# Side-chain substitutions in an antibody Fv against a PadR family transcriptional regulator

The target is a PadR family transcriptional regulator: MAIHDGDLELLLLTLLEGTERYGLDLAKELRGMTGGDVDLNAGTLYPALHRMEKRGWLTSDARPSPRGGHAMRYYRLSDEGGQALNAKRDAYRKWHTGLTERWGNR

The starting Fv, with heavy and light chains each numbered sequentially: VH: QVQLVQSGAEVKKPGASVKVSCKASGYNFTRYYMHWVRQAPGQRPEWMGWINSKSGETKYSQKFQDRVNLTRDTSASTVFMELINLRFEDTAIYYCIRNNNGGPWGQGTLVTVSS VL: EIVLTQSPLSLPVTLGQPASISCRSSQDLLDSDQNYILNWFQQRPGQSPRRLIYKADIRDSGVPDRFSGSGSGTDFTLRISRVEAEDIGVYYCMQDLKFPLTFGQGTRLEIK

This is the structural model for those sequences.
């Protein structure tokens, strides 16, 4: 399924609410959250994360591995990211309410 | 806010040692490596090594590996850099840097080696 | 180890004019998350280095928007759109992709 940048942003902001995650974990969570409809490769996921960090919605850092192996970059919301999440979530709720009320009235 | 506050300036004679502290606040100390660099007058900064704040594991630049020792005290959120057998070319400003995309940096500690 | 080569090493600029500083890396600076791990610092006379740009093009908090970074692979550029008197100092690129961390030679920016 093709996904708009704005929809992908909402999903990623949602998955980072109150937590921090590394990139492969985000890809896994997106797939689970959407029942497999969103299955991103690295060529789509990481550019989106980078744009969101440049926009000031995310921060990230490379974290040392306690067992050896590769360091992993973890992502988290900034304060501005939390505000963006709230705005996008409110907009989505209005659309969802409007659609489901129409579907239920029919 | 994230802060790295280093100990004060030191004057040492050749052959002595110096131990510089770097106290961290405003973040989870054990989540990040701490780097140490130095900058001699008129020179580019030069990397000395890093320490994993959680495990205490270290890695040193080949140039310094026989003379530098990095340690930390997790309960005090503090990293220490010790340099032994000081020479006049060790005169420099020493900085700690949190491993988060090149910063933030401590304020620097001037170490002067003179006879 | 990764060698960073800056050019020019000395950059006299007229106030209000743009400035560009190049940094070339001996190796590709792409990490596993497809970030270019190249940072830019400003060191004003008598001061500690201040981070301007990290991950090639992300401006640090509090850095004026006249500073921007760009580049990919091995070639990176710091641009100042309009130079101000406070911009005098030495500019360094630095990579933290691989150990040892390495810095460019520095570019001394001076007002004509």
């Amino acid at each position: 399924m093709a996904i708009h940048d704005g929809d992908l942003e909402l999903l990623l902001l949602t998955l980072l609410e109150g937590t921090e995650r590394y990139g492969l974990d985000l890809a896994k969570e997106l797939r689970g959250m959407t029942g497999g409809d969103v299955d991103l490769n690295a060529g789509t996921l990481y550019p989106a994360l980078h744009r969101m960090e440049k926009r000031g919605w995310l921060t990230s850092d490379a974290r040392p591995s306690p067992r050896g192996g590769h360091a992993m970059r973890y992502y988290r919301l900034s304060d501005e990211g939390g505000q963006a999440l709230n705005a996008k979530r409110d907009a989505y709720r209005k659309w969802h309410t409007g659609l489901t009320e129409r579907w239920g009235n029919r | 806010q994230v802060q790295l506050v280093q100990s004060g300036a030191e004057v040492k004679k050749p052959g002595a040692s110096v131990k510089v502290s770097c106290k961290a606040s405003g973040y989870n100390f054990t989540r990040y490596y701490m780097h140490w660099v130095r900058q001699a007058p008129g020179q580019r900064p030069e990397w000395m090594g890093w320490i994993n704040s959680k495990s205490g594991e270290t890695k040193y630049s080949q140039k310094f590996q026989d003379r530098v020792n990095l340690t930390r005290d997790t309960s005090a959120s503090t990293v220490f850099m010790e340099l032994i057998n000081l020479r006049f070319e060790d005169t420099a400003i020493y900085y700690c840097i949190r491993n988060n995309n090149g910063g933030p940096w401590g304020q620097g500690t001037l170490v002067t080696v003179s006879s | 180890e990764i060698v960073l080569t800056q050019s020019p090493l000395s950059l006299p600029v007229t106030l209000g004019q743009p400035a560009s500083i190049s940094c070339r890396s001996s190796q590709d600076l792409l990490d596993s998350d497809q970030n270019y791990i190249l940072n830019w610092f400003q060191q004003r006379p008598g001061q500690s280095p201040r981070r301007l740009i990290y991950k090639a093009d992300i401006r640090d908090s509090g850095v004026p928007d006249r500073f921007s970074g760009s580049g990919s692979g091995t070639d990176f550029t710091l641009r100042i759109s309009r130079v101000e008197a406070e911009d005098i100092g030495v500019y360094y690129c630095m990579q933290d992709l691989k150990f040892p961390l390495t810095f460019g030679q520095g570019t001394r920016l001076e007002i004509k």

All structures and outcomes here are computational predictions, untested by experiment.

## Round 1

Heavy Tyr33Phe, heavy Asn101Leu and light Asp33Ala together decrease predicted affinity sharply. In the starting baseline, heavy Tyr33 rests against target Pro64, heavy Asn101 hydrogen-bonds to target Arg73 and the Ser60 backbone, and light Asp33 hydrogen-bonds to target Tyr75. None of the new side chains can make such bonds, a plausible cost, but the variant cannot be placed reliably on the target.

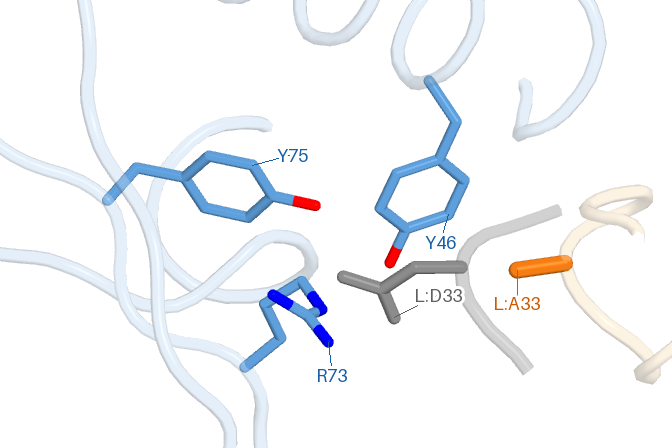
Light Asp33Ala is overlaid on the baseline pose, with the old side chain gray, the new one orange, and target Tyr46, Arg73 and Tyr75 blue. Throughout, dashed lines are the polar contacts of just the one model drawn; the text goes by what most predictions agree on, which may be fewer bonds.

## Round 2

The predicted effect of light Gln34Ile, Tyr54Val and Lys55Gln is strongly negative. In the baseline, light Gln34 lies against target Tyr46, light Tyr54 grazes target Glu53, and light Lys55 forms a salt bridge with that same glutamate. Neutral glutamine cannot preserve the charge pair, although with three changes and no dependable pose the cause remains uncertain.

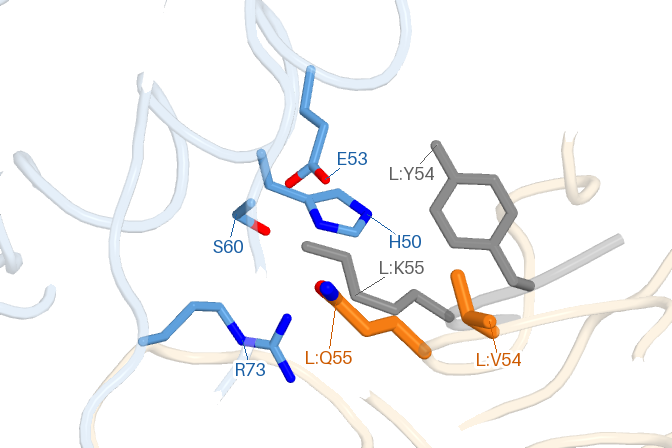
Light Lys55Gln and Tyr54Val appear with target His50, Glu53, Ser60 and Arg73.

## Round 3

With heavy Asn99Lys, heavy Asn100His and light Asp33Leu, predicted affinity decreases greatly. The two asparagines only brush the target strand from Ser60 to Ala62, and larger residues may fit poorly there. Leucine also lacks the carboxylate through which light Asp33 bonds to target Tyr75. No trustworthy complex emerges to distinguish these possibilities.

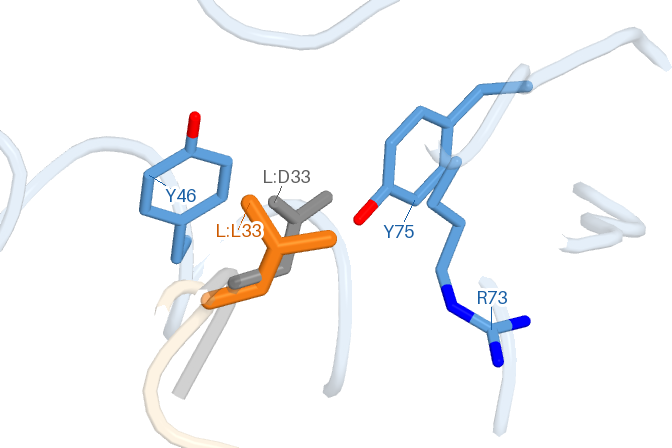
Light Asp33Leu is overlaid on the baseline pose beside target Tyr46, Arg73 and Tyr75.

## Round 4

Heavy Asn101Pro alone has a negative predicted effect. In this baseline, the CDR-H3 asparagine hydrogen-bonds to target Arg73 and the Ser60 backbone. Proline has no polar side chain and restricts the loop, so it probably gives up useful bonds, though its own placement is uncertain.

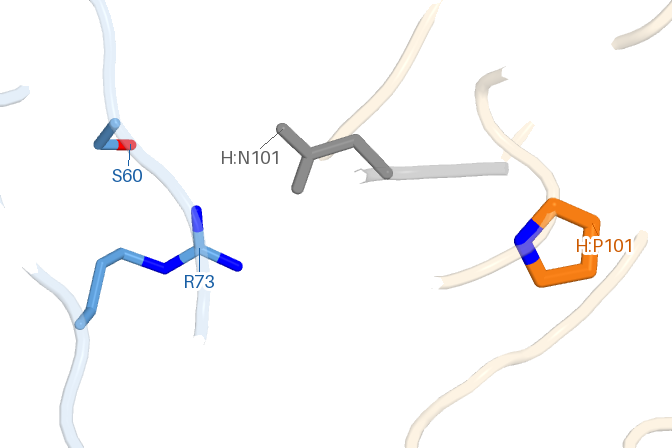
Heavy Asn101Pro is overlaid on the baseline pose near target Ser60 and Arg73.

## Round 5

Light Lys55Arg brings a large decrease in predicted affinity. The CDR-L2 lysine lies against target His50, pairs with Glu53 and hydrogen-bonds to Ser60, all close to the target's positive Arg73. Arginine keeps the charge yet yields no reliable pose, suggesting that its broader guanidinium group is a poor match for this site.

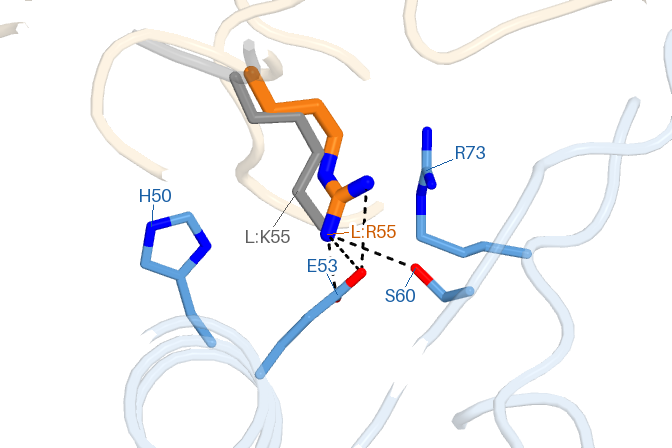
Light Lys55Arg is shown among target His50, Glu53, Ser60 and Arg73.

## Round 6

Heavy Asn100Thr and light Ile37Ala increase predicted affinity, and both enter the baseline. Where the asparagine made only glancing contact, heavy Thr100 sits against target Asp61 and hydrogen-bonds to it. Light Ala37 gives up a marginal contact with target Arg73.

The pose also shifts. Heavy Asn99 gains a hydrogen bond to target Asp61, heavy Tyr33 meets target Arg63, and light Lys55 presses against target Glu53. Heavy Arg31 loses its salt bridge to target Glu20 but escapes the like charge of target Arg63, while heavy Tyr32 leaves target Asp61. Better hydrogen bonding to that aspartate may explain the gain, but neither substitution is tested alone.

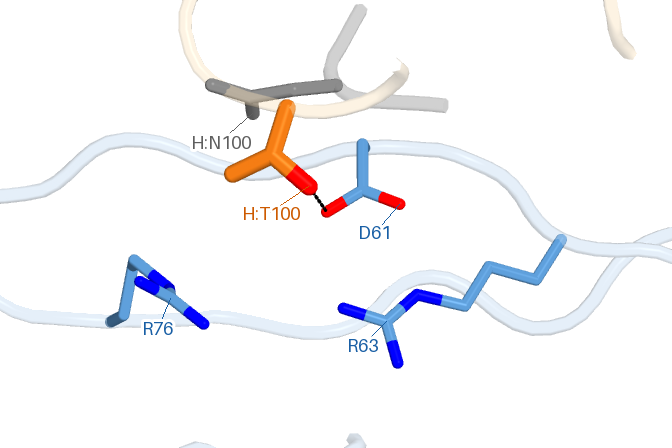
Heavy Asn100Thr appears with target Asp61, Arg63 and Arg76, with the old binder overlaid on the new pose.

## Round 7

Combining light Asp57Thr with light Phe99Ser has a strongly negative predicted effect. Light Asp57 hydrogen-bonds to target His50 and pairs with target Lys54, while the light Phe99 ring covers target Ala62, Arg63, Pro64 and Ala71. Losing the charge, the broad nonpolar surface or both could explain why no convincing pose is found.

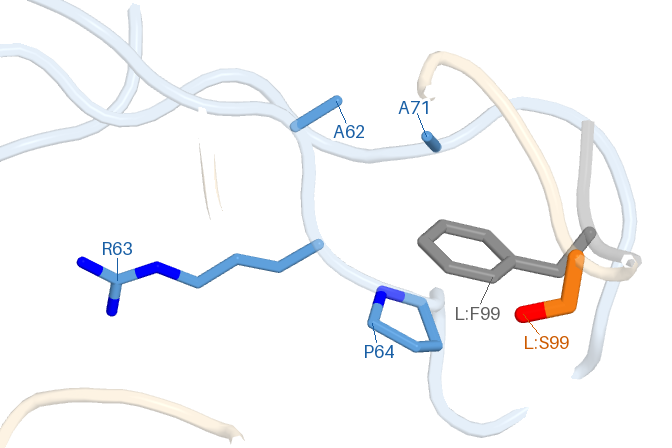
Light Phe99Ser is overlaid on the baseline pose against target Ala62, Arg63, Pro64 and Ala71.

## Round 8

Heavy Asn99Arg with light Asp57Gly decreases predicted affinity steeply. Arginine might seem a natural partner for target Asp61, but it replaces a compact amide already bonded there. Glycine removes the side chain that engages target His50 and Lys54. The variant's position is unresolved, and either change could be responsible.

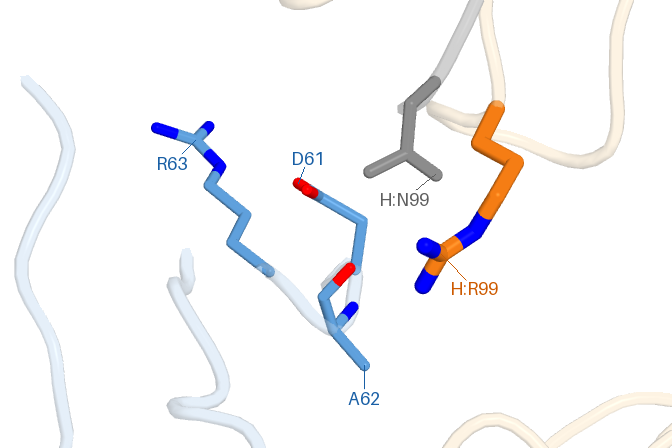
Heavy Asn99Arg is overlaid on the baseline pose by target Asp61, Ala62 and Arg63.

## Round 9

For heavy Lys59Arg, heavy Gly103Ala and light Lys98Met, the predicted effect is positive, and all three are carried forward. Heavy Arg59 keeps the contact with target Pro64 and adds a hydrogen bond to the target Ser65 backbone. Light Met98 lies along target Gly69 as well as His70, which the lysine already touched. Heavy Ala103 makes no lasting contact. A fuller grip on this target loop is a likely explanation, though the contributions cannot be separated.

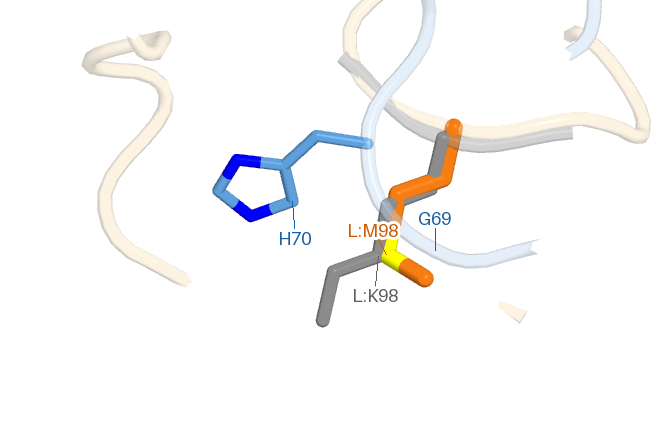
Light Lys98Met is shown beside target Gly69 and His70.

## Round 10

Heavy Asn101Pro, tried on the current baseline, increases predicted affinity and is retained. By now the asparagine simply rests on target Thr59, without the hydrogen bonds it had in round 4. Proline preserves that contact, and neighboring heavy Thr100 gains packing against target Thr59 and Ser60. With no bonds left to sacrifice, a more rigid loop apparently helps, so the same substitution gives opposite results in two settings.

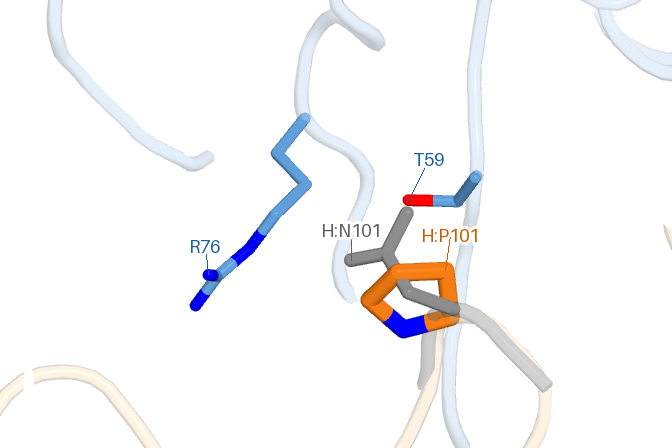
Heavy Asn101Pro appears with target Thr59 and Arg76.

## Round 11

Heavy Pro101Ile, light Asn35Gln and light Ile58Leu produce a large decrease in predicted affinity. Heavy Ile101 has no stable contact, and heavy Thr100 lets go of target Thr59 and Ser60. Light Gln35 bonds to target His50 instead of Tyr75, which light Lys55 picks up. Light Leu58 still covers target His50, Glu53 and Lys54, but light Asp57 loses its salt bridge to that lysine. The losses at neighboring positions seem to outweigh the new bonds.

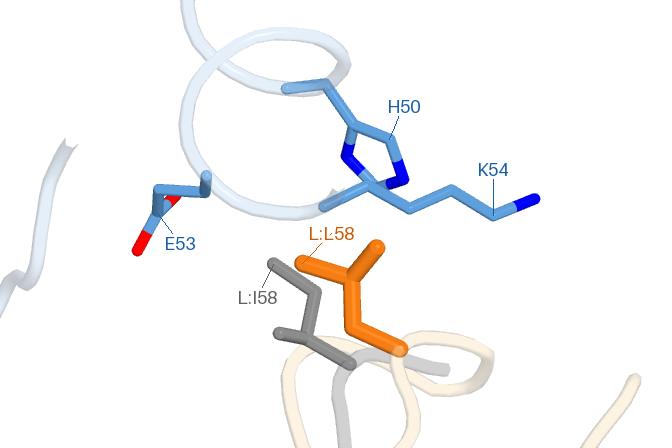
Light Ile58Leu is shown against target His50, Glu53 and Lys54.

## Round 12

The predicted effect of heavy Thr100Ala with light Asn35Arg is negative. Alanine still touches target Thr59 and Asp61 but no longer reaches Ser60. Light Arg35 trades target Tyr75 for His50, while light Asp57 loses its bond to that histidine and light Gln34 leaves target Tyr46. New hydrogen bonds from light Tyr54 and Lys55 evidently do not compensate. As in round 11, a longer residue at light 35 may disturb the arrangement around target His50.

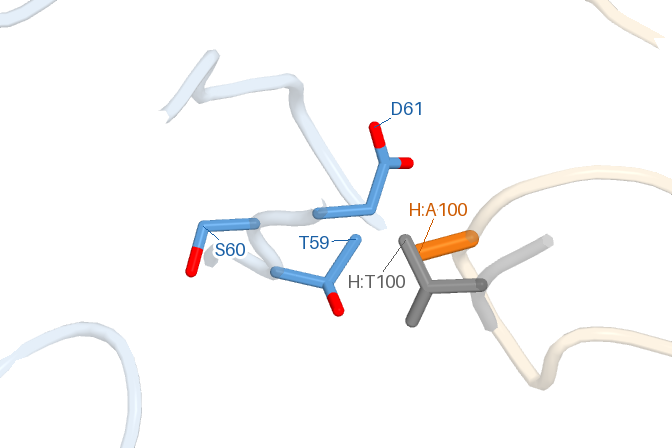
Heavy Thr100Ala is shown along target Thr59, Ser60 and Asp61.

## Round 13

Light Leu97Thr leaves predicted affinity essentially unchanged, and the baseline keeps leucine. Both residues lean on target His70 and form a backbone-to-backbone hydrogen bond with target Ala71. That bond needs no particular side chain, which probably accounts for the tolerance.

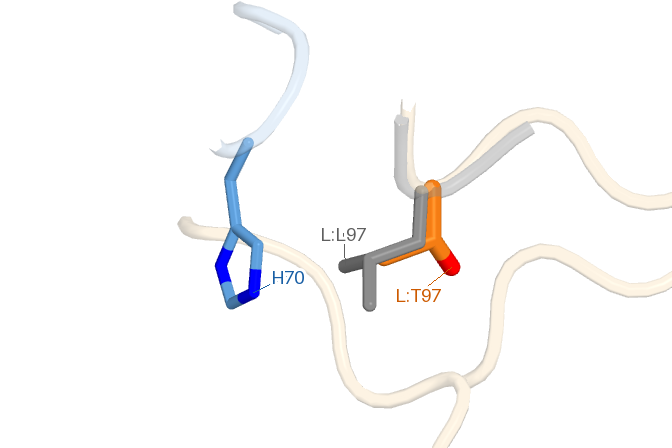
Light Leu97Thr appears next to target His70.

## Round 14

With heavy Thr100Pro and light Ala37Leu, predicted affinity decreases markedly. Heavy Thr100 spans target Thr59 to Asp61, and a second consecutive proline could distort that fit. Leucine restores bulk at light 37, where alanine has no persistent contact. Without a credible pose, neither explanation can be confirmed.

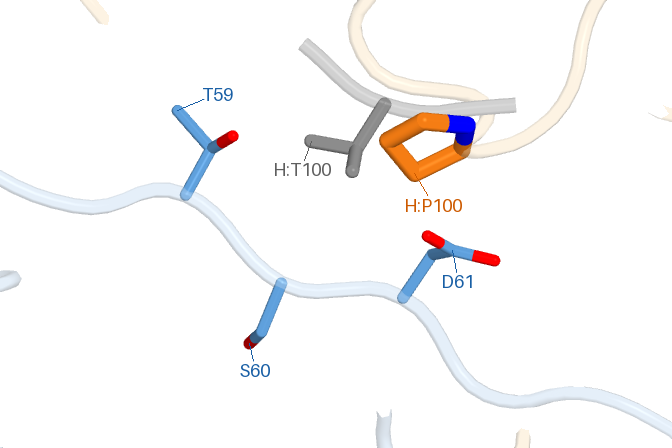
Heavy Thr100Pro is overlaid on the baseline pose along target Thr59, Ser60 and Asp61.

## Round 15

On its own, light Ile58Asp has a strongly negative predicted effect. Isoleucine lies across His50, Glu53 and Lys54 on a target helix. Aspartate gains a salt bridge with that lysine but forfeits the packing, and light Asp57 loses its hydrogen bond to target His50. Nonpolar coverage appears to matter more here than another charge pair, even on a charged surface.

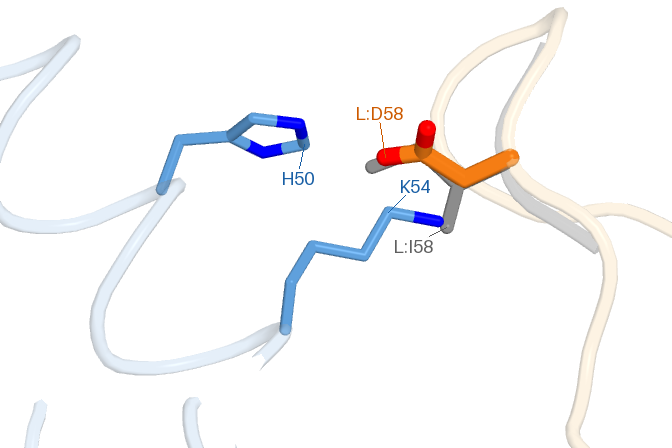
Light Ile58Asp appears with target His50 and Lys54, with the old binder overlaid on the new pose.

## Round 16

Heavy Pro101Arg decreases predicted affinity. Arginine only skims target Gly56 and Thr59, where proline sat against the threonine. Heavy Asn99 also loses its hold on target Asp61, and heavy Tyr33 its hydrogen bond to target Arg63. These wider losses support the idea that proline organizes the loop in this pose.

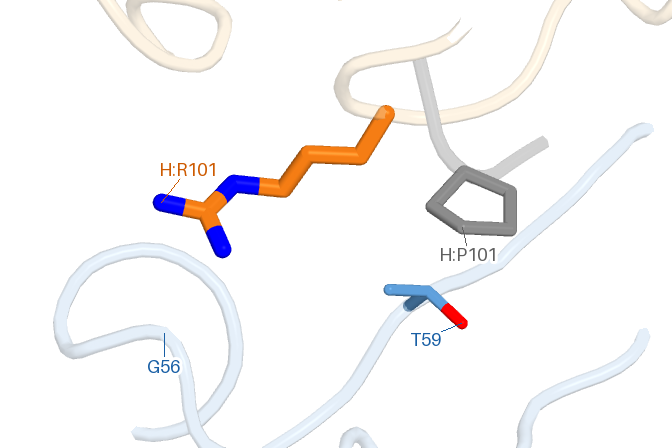
Heavy Pro101Arg is shown near target Gly56 and Thr59.

## Round 17

Together, heavy Arg31Asp, light Lys55Tyr and light Ile58Phe decrease predicted affinity sharply. Heavy Arg31 bonds to target Arg76 through its backbone, which aspartate could in principle do too. Tyrosine, however, cannot keep the salt bridge to target Glu53, and two aromatic rings may crowd the target helix. The modelled pose is too uncertain to assign the cause.

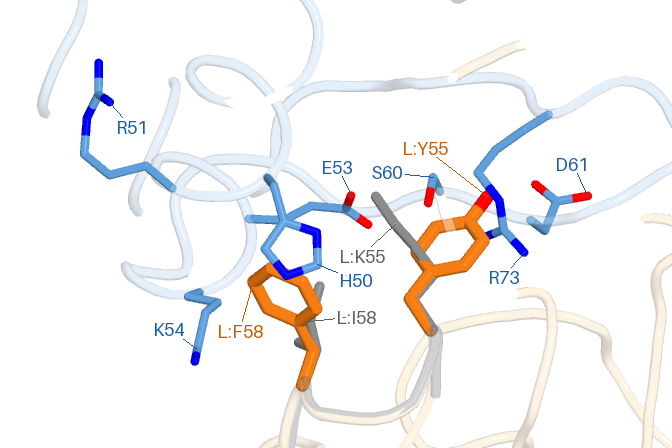
Light Ile58Phe and Lys55Tyr are overlaid on the baseline pose near target residues including His50, Glu53, Lys54 and Arg73.

## What the target wants from a binder

The best design is the baseline from round 10, with predicted affinity far above that of the start. It carries heavy Lys59Arg, Asn100Thr, Asn101Pro and Gly103Ala, plus light Ile37Ala and Lys98Met.

Its sequence is: VH: QVQLVQSGAEVKKPGASVKVSCKASGYNFTRYYMHWVRQAPGQRPEWMGWINSKSGETRYSQKFQDRVNLTRDTSASTVFMELINLRFEDTAIYYCIRNTPGAPWGQGTLVTVSS VL: EIVLTQSPLSLPVTLGQPASISCRSSQDLLDSDQNYALNWFQQRPGQSPRRLIYKADIRDSGVPDRFSGSGSGTDFTLRISRVEAEDIGVYYCMQDLMFPLTFGQGTRLEIK

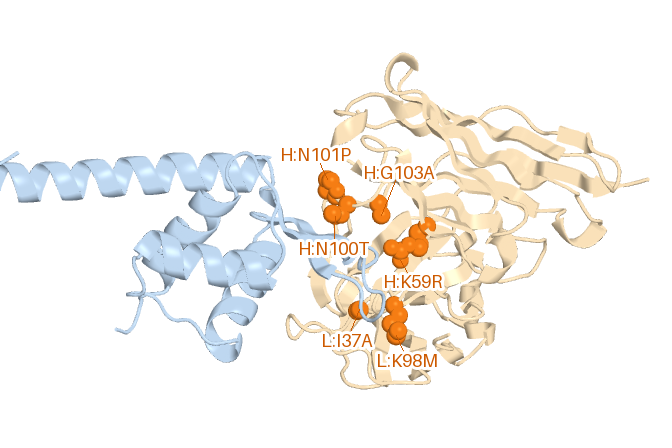
The final complex shows the target in pale blue and the binder in pale orange, with side chains that differ from the start as orange spheres.

Along the target strand from Thr59 to Asp61, the predictions favor a compact CDR-H3: an amide at heavy 99, threonine at heavy 100, and proline at heavy 101 once the asparagine there has no hydrogen bonds to lose. A small residue at light 37 accompanies this arrangement. Nearby, heavy Tyr32 and Tyr33 supply packing and hydrogen bonds to target Arg76 and Arg63, respectively.

On the target helix, they favor lysine at light 55 for target Glu53, aspartate at light 57 for target His50 and Lys54, and an aliphatic side chain at light 58. Light Asp31 and Asp96 pair with target Arg73, while the short, polar light Asp33 and Asn35 bond to target Tyr75. Around the target loop from Pro64 to Ala71, the preferred design uses nonpolar packing from heavy Trp50, light Met98 and light Phe99, and a bond from heavy Arg59 to the target backbone. Light 97 accepts leucine or threonine.

The clearest changes to avoid, each tested alone, are arginine at light 55 or heavy 101 and aspartate at light 58. With less certainty, because they come in combinations, the predictions also disfavor removing the carboxylates at light 33 and 57 or the ring at light 99, and lengthening heavy 99 or light 35.